# Editing a helical minibinder against a YCII-related protein

The target, a YCII-related domain-containing protein: MTQYLLAVHHSEDDETPSPDEMQKAYRQVDEFNKELQASGAWVFAGGLHPPSSATVVRSQGGDVLTTDGPFAETKEQLGGFWIIEVADLDAALSWAGKASAACMGPVEVRPFQEEPDA

The starting binder, 71 residues long: GLSARDYYYIFLGLMFFMAEARAEFRRLLERNISDPEEFEREMREFEEEEEEIMDEFLDEMEEFLEEEERQ

Predicted starting complex, target first:
Amino acid sequence: MTQYLLAVHHSEDDETPSPDEMQKAYRQVDEFNKELQASGAWVFAGGLHPPSSATVVRSQGGDVLTTDGPFAETKEQLGGFWIIEVADLDAALSWAGKASAACMGPVEVRPFQEEPDA
Amino acid sequence: GLSARDYYYIFLGLMFFMAEARAEFRRLLERNISDPEEFEREMREFEEEEEEIMDEFLDEMEEFLEEEERQ
Repeated sequence: MTQYLLAVHHSEDDETPSPDEMQKAYRQVDEFNKELQASGAWVFAGGLHPPSSATVVRSQGGDVLTTDGPFAETKEQLGGFWIIEVADLDAALSWAGKASAACMGPVEVRPFQEEPDA
Repeated sequence: GLSARDYYYIFLGLMFFMAEARAEFRRLLERNISDPEEFEREMREFEEEEEEIMDEFLDEMEEFLEEEERQ
């Protein structure tokens, strides 16, 4: 079993959904979440505040420096994510396809580094 | 003031927060309730509360957008 990050990204160019579109997305994502949880693959999930709420902290020469904004100044920024545990990449991609359909947007899949054998 | 985009991000956070809360609530029920009918009743009640919370949020957003149009 390997853990995978399923990341949802938002573009600055995307229009904000209407309340009706948000209701539809909620129902679709909630059904996906229930299915994922029932399968036993759910580890954790979370939504993030906008990139404007981000702060970058660096330790340089014994000083701590902080900079407002996200680490990378790009139009596409991480908005939310799932962490799942499944047998392999094919299983993770199957879930990601369902997640992408539910949230009507792209989902990036990245494997976690494997834990050492016990 | 909140913008429509601010409401969207709060919506995303609320959706994931409730889903995580439901996963934890199910885990707690599995440890503490052995009666299947009681388990199903508690889960259904929790899910109904989740739906109500989201409905109220979306109603608030719609009212906000209508208020902006009246100005």

The binder meets the site with two helices. The first runs from the target's H10 and P17, past its helical residues M22, Y26 and Q37, to W42 and a strand surface formed by A45, G46, G47 and W82. The second lies along the target's P19, M22 and Y26 and approaches its charged D30 and K34.

All structures and binding effects here are computed rather than measured. Each variant applies edits to the binder that is the best design so far.

## A23F

What does A23F do to the interaction with the target? It is predicted to tighten it greatly. In the first helix, the binder's A23 only grazes the target's Q37 and W42, whereas phenylalanine rests against both. The ring probably covers surface that a methyl group cannot reach, although contacts also shift further along the helix. A23F is carried forward.

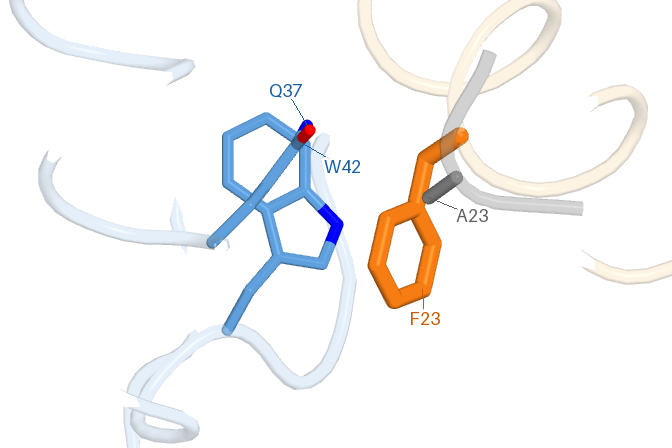
A23F beside the target's Q37 and W42, with the old side chain gray, the new one orange and target residues blue. Throughout, dashed lines are the polar contacts of just the one model drawn; the text counts only contacts that most of the models share.

## A4Y+F11M

Does A4Y+F11M improve binding? No, the prediction is a large regression. Near the binder's N-terminus, tyrosine reaches the target's T16, P17 and M22 and hydrogen bonds to the P17 backbone. Meanwhile, methionine at binder position 11 keeps the target's M22 but loses Y26. That lost aromatic contact may outweigh the additions, but this variant cannot separate the edits.

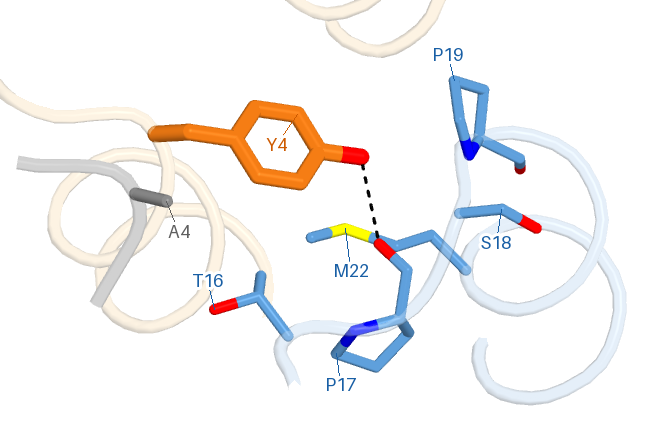
A4Y with the target's T16, P17 and M22.

## A19K

Say we put A19K into the binder: gain, loss or no real change? A large predicted loss. The binder's A19 sits against the target's W42, and with lysine there the complex can no longer be modelled with confidence. A long, charged side chain plausibly has no room where the helix comes so close.

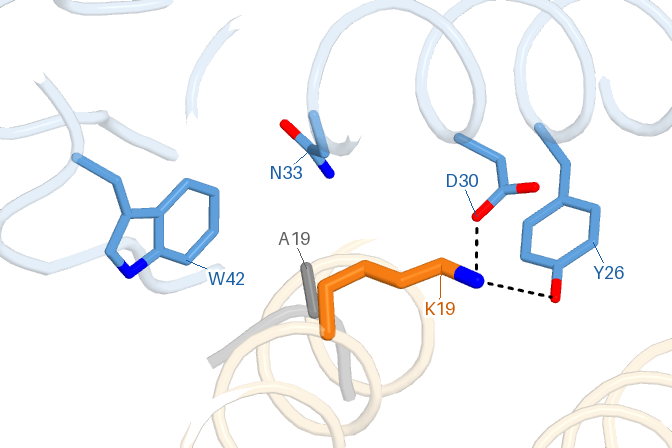
A19K near the target's D30, N33 and W42.

## F16Y+F23H

How does F16Y+F23H affect the interaction? It loosens the modelled interaction sharply. The binder's F16 lies against the target's V8, G46, G80, F81 and W82, while tyrosine touches only A45 and G46. Its hydroxyl may be hard to bury on this largely nonpolar surface. Histidine at binder position 23 still meets the target's Q37 and W42, but its smaller, more polar ring could share the blame.

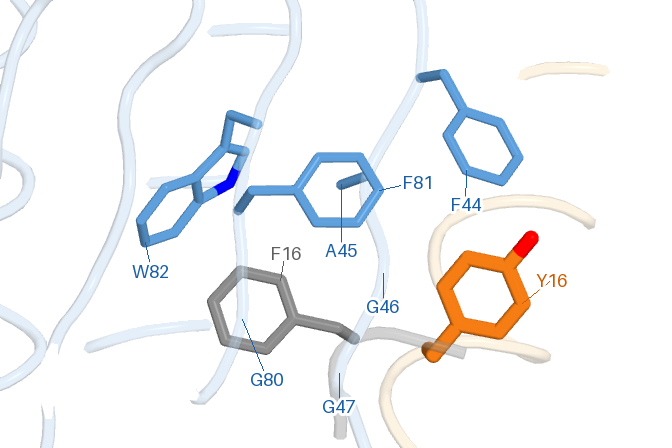
F16Y with the target's A45, G46, F81 and W82.

## F16M

Is F16M an improvement? No, predicted binding is worse. Methionine keeps the target's G46 and W82 and adds A45 and G47, but gives up V8, G80 and F81. Glycines leave the strand backbone exposed, and a flat ring may cover it better than a flexible chain does, at least in this version of the binder.

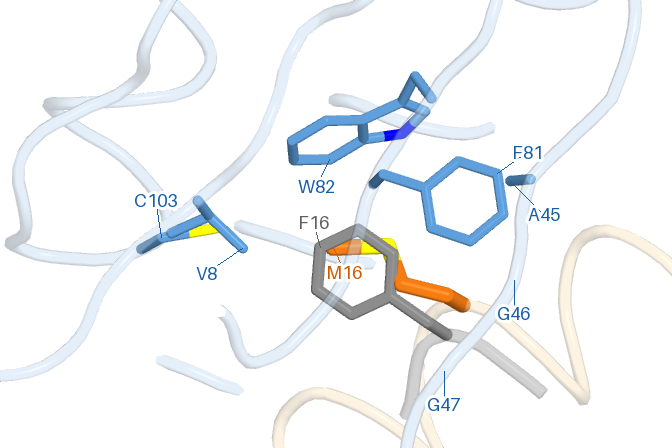
F16M among the target's V8, G46, G47 and W82.

## E62Q+L65V

With E62Q+L65V, do we gain or lose anything? We lose predicted binding. Both positions face the target's P19 from late in the second helix. Glutamine makes fuller contact with that proline than glutamate does, but valine drops the contact that leucine has. Valine's shorter reach and weaker preference for helices are possible causes, though neither edit is tested alone.

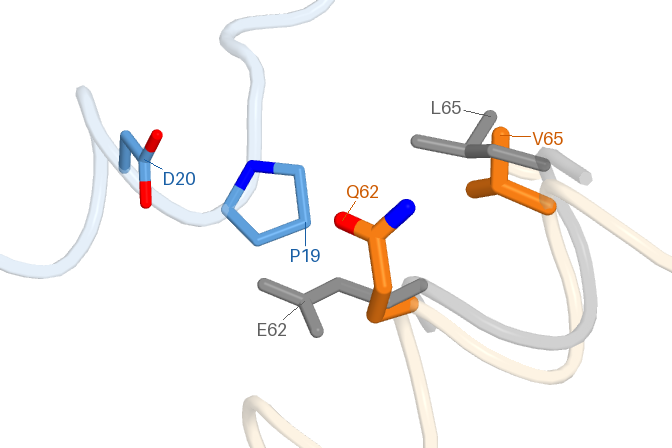
E62Q+L65V near the target's P19 and D20.

## I10A+L12I

What happens to the interaction with I10A+L12I? Nothing notable; it is predicted to hold. Alanine at binder position 10 lets go of the target's P50, and isoleucine at position 12 trades the target's G79 for H10. Either these contacts matter little or the changes offset each other. The best design so far still carries only A23F.

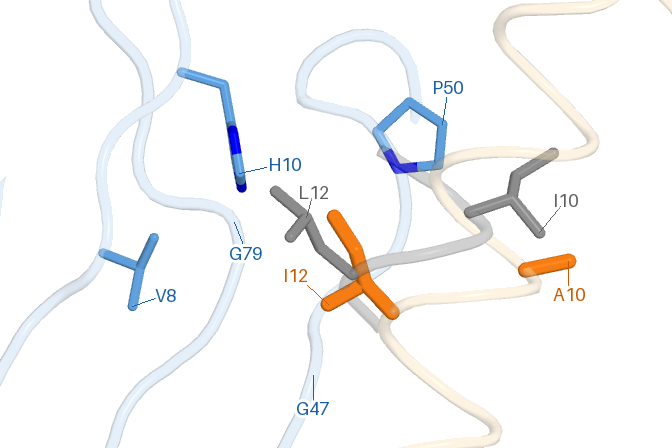
I10A+L12I with the target's H10, P50 and G79.

## A19Q+E62F

Does A19Q+E62F make a better binder? No, it is computed to be far worse. No reliable arrangement of the complex emerges, so there are no new contacts to interpret. As with A19K, a long polar residue replaces the alanine beside the target's W42, which suggests crowding, although E62F may contribute.

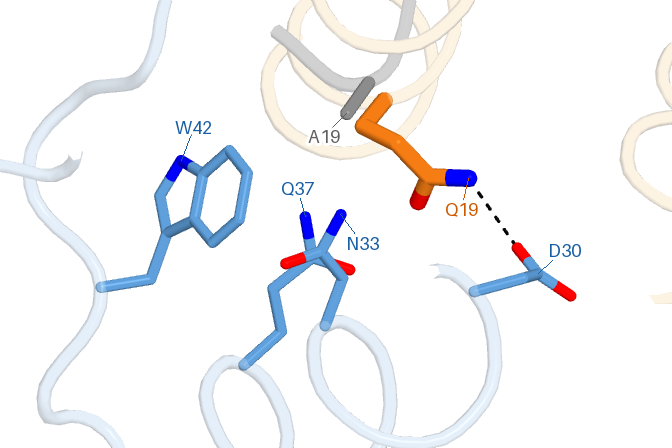
A19Q near the target's N33, Q37 and W42.

## E50K+M61Y

Suppose we introduce E50K+M61Y: which way does binding move? Toward a predicted gain. In the second helix, the binder's E50 only brushes the target's Y26, while lysine forms a salt bridge with the target's D30, despite the like charge of K34 nearby. Tyrosine at binder position 61 keeps methionine's contacts with the target's P19 and M22, adds S18 and hydrogen bonds to the P17 backbone. Either the charge pairing or the hydroxyl-bearing ring could account for the gain, and both edits are carried forward with A23F.

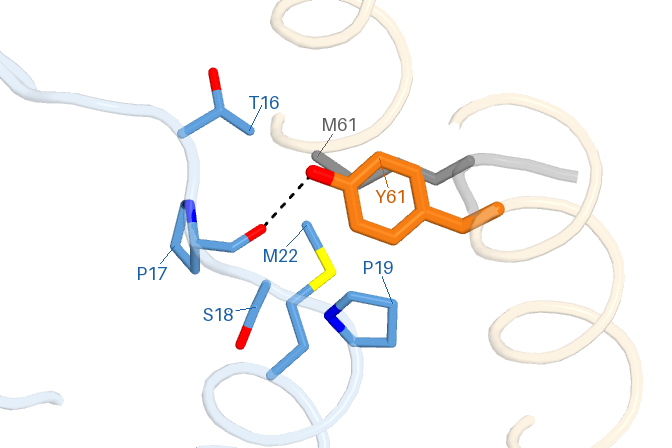
M61Y with the target's P17, S18, P19 and M22.

## A19G

What does A19G do to the interaction? Very little, by the prediction. Glycine loses alanine's contacts with the target's N33 and W42 but keeps the backbone hydrogen bond to Q37. Taken with the lysine and glutamine variants, this suggests that being small matters more here than the methyl contacts do. Alanine stays.

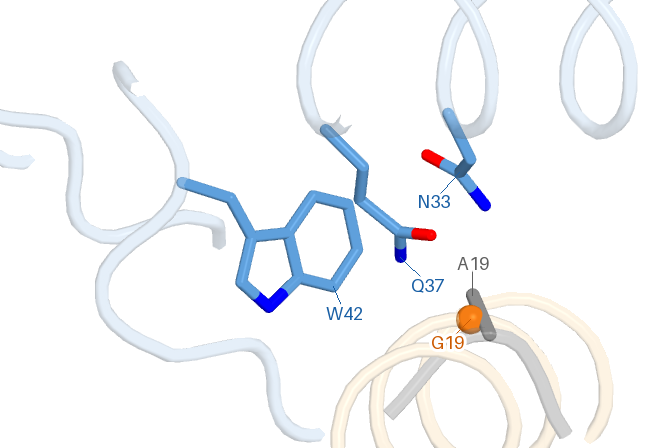
A19G beside the target's N33, Q37 and W42.

## F16M+E51D

Does F16M+E51D represent an improvement? No, predicted binding is neither better nor worse, and the pair is not kept. Methionine again loses the target's G80 and F81. Aspartate at binder position 51 keeps a hydrogen bond to the target's Y26, no longer lies against that residue, and withdraws from the like-charged D30. Since F16M alone scores poorly in the earlier binder, reduced repulsion may compensate here, or E50K+M61Y may make the ring less necessary.

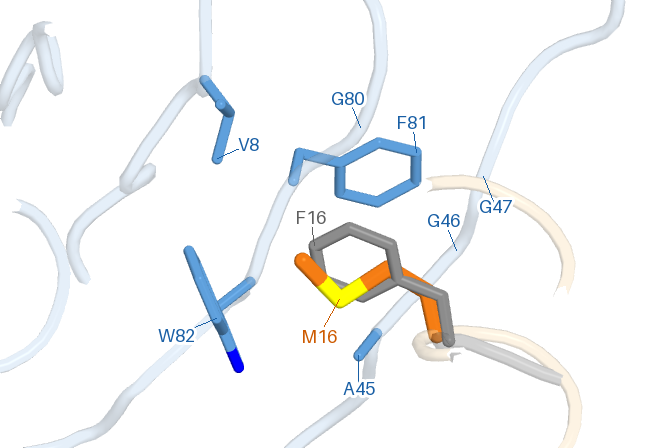
F16M with the target's G46, G80, F81 and W82.

## E20K

If we reverse a charge with E20K, is there a gain or a loss? No real change is predicted. The binder's E20 hydrogen bonds to the target's W42 and the backbone of A45, and touches F44. Lysine loses the hydrogen bonds but lies against those same residues, so its long aliphatic stem may make up the difference. Glutamate remains.

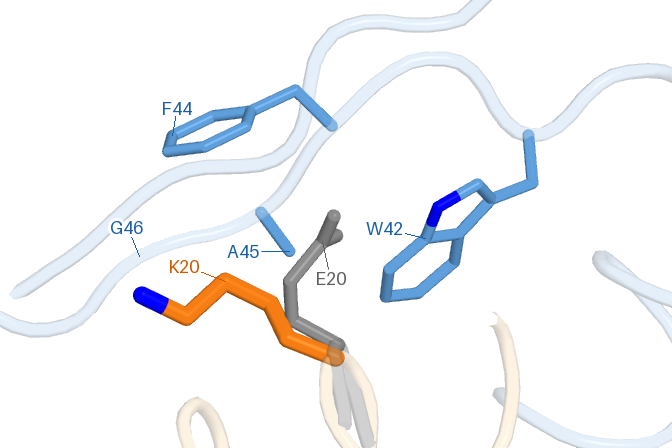
E20K near the target's W42, F44 and A45.

## E20W

How does the interaction respond to E20W? It holds in the model. Tryptophan keeps only the contact with the target's F44, and elsewhere the binder's M18 reaches the target's Y26. With acidic, basic and aromatic residues faring alike, glutamate's hydrogen bonds appear dispensable. The edit is not adopted.

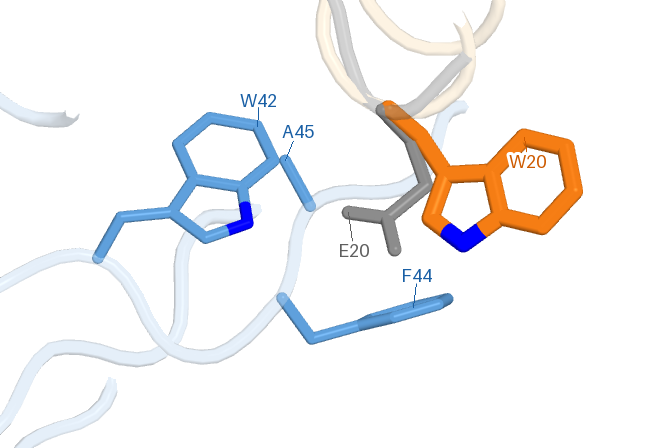
E20W beside the target's W42, F44 and A45.

## F11M

Is F11M on its own an improvement? No, it is a predicted regression. The binder's F11 spans the target's M22, A25 and Y26, while methionine reaches only M22. The neighbouring binder residue Y8 also loses the target's P17 and M22. The ring therefore seems both to cover the target helix and to support nearby packing, which may explain part of the A4Y+F11M result.

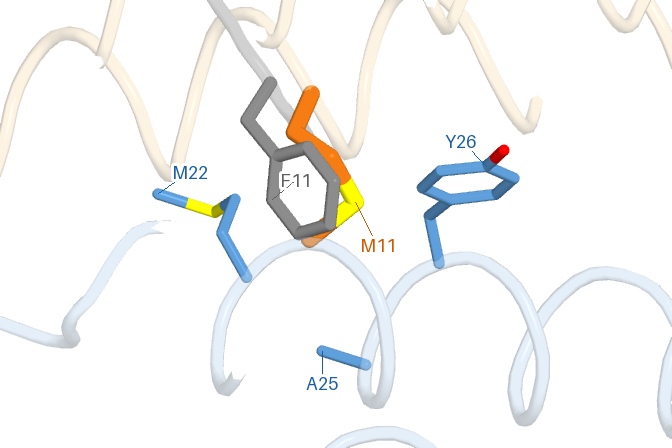
F11M with the target's M22, A25 and Y26.

## F57Y+E62K

Say we make F57Y+E62K: gain, loss or neither? Neither, according to the prediction. Tyrosine at binder position 57 only skims the target's M22, where phenylalanine makes firmer contact. Lysine at binder position 62 touches the target's P19 as glutamate does, suggesting that this contact depends little on charge. Both edits are left behind.

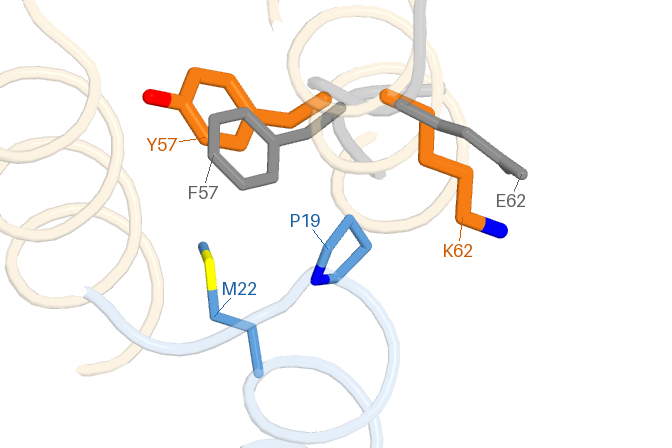
F57Y+E62K near the target's P19 and M22.

## E47P+F57N

What does E47P+F57N do to the interaction? It is expected to loosen it severely. Proline removes the salt bridge from the binder's E47 to the target's K34 and, lacking a backbone NH, may distort the second helix. Asparagine removes the hydrophobic contact with the target's M22, and the binder's Y8 slips off the target's P17 and M22. Either edit could do the damage.

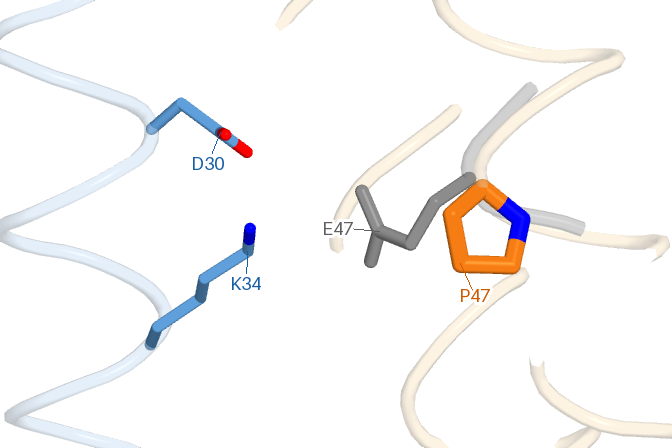
E47P with the target's D30 and K34.

## R22L+F23W

Does R22L+F23W bind any better? No, modelled binding is about the same, so the pair is set aside. Leucine gives up arginine's contact with the target's K34 and its hydrogen bond to Q37. Tryptophan covers the target's Q37 and W42 as phenylalanine does. A large aromatic ring may be enough to hold this end of the interface.

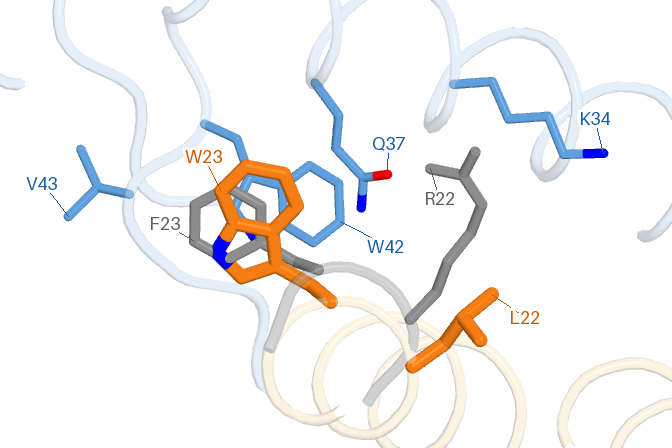
R22L+F23W near the target's K34, Q37 and W42.

## Y9A

If we trim a side chain with Y9A, does binding rise or fall? It is predicted to stay level. Alanine retains the target's H10 and P50 but loses P51 and G79, while the binder's L12 shifts from the target's G79 to H10. Although tyrosine touches a broad patch, its ring seems to add little. The edit is not carried forward.

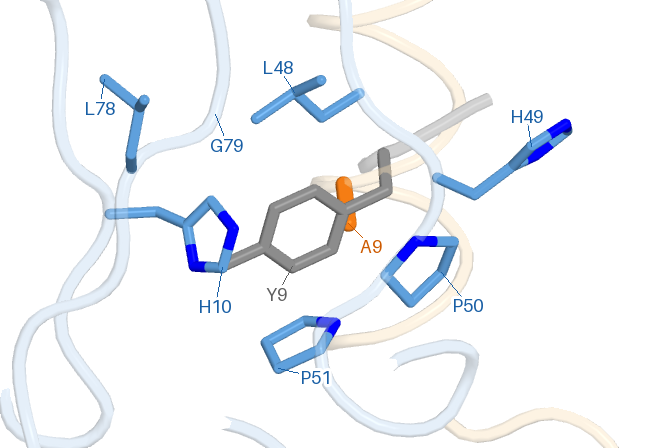
Y9A with the target's H10, P50, P51 and G79.

## A23F+E50K+M61Y

The best design overall carries A23F+E50K+M61Y. It is predicted to bind far better than the starting binder, and its interface is modelled with confidence.

Its sequence: GLSARDYYYIFLGLMFFMAEARFEFRRLLERNISDPEEFEREMREFEEEKEEIMDEFLDEYEEFLEEEERQ

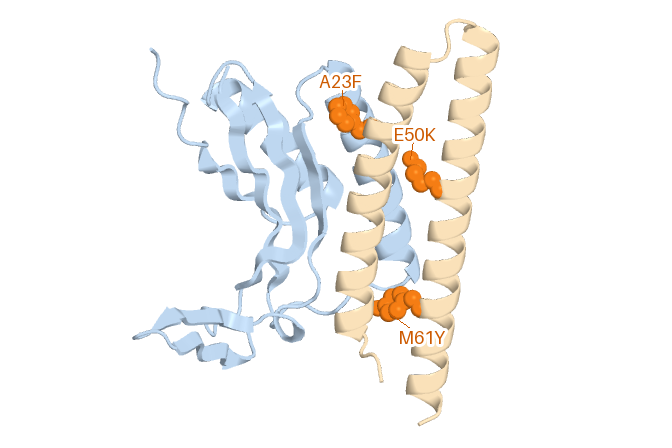
The final complex, with the target pale blue, the binder pale orange and the side chains changed by A23F+E50K+M61Y as orange spheres.

## What this target wants

On the binder's first helix, the predictions favor aromatic rings at positions 11, 16 and 23. Phenylalanine at 23, against the target's Q37 and W42, is the clearest single gain, and tryptophan is tolerated alongside R22L. The binder's F11 covers the target's M22, A25 and Y26 better than methionine does. Its F16 suits the glycine-rich surface by the target's W82, though methionine breaks even in a later variant with E51D. Between these last rings, binder position 19 does best when small, as alanine or glycine.

On the second helix, the predictions favor the binder's K50 and Y61 as a pair, with lysine opposite the target's D30 and tyrosine reaching the target's P17 backbone. They also support keeping an aromatic residue at binder position 57 and leucine at 65, although that evidence comes from paired edits. Binder positions 9 and 20 appear permissive, as do 10, 12 and 22 in the combinations tried.

The binder edits to avoid are long side chains at 19, methionine at 11, and the pairs F16Y+F23H, E62Q+L65V and E47P+F57N. Overall, predicted binding is best when unbroken helices lay broad nonpolar side chains on the target and leave room beside its W42.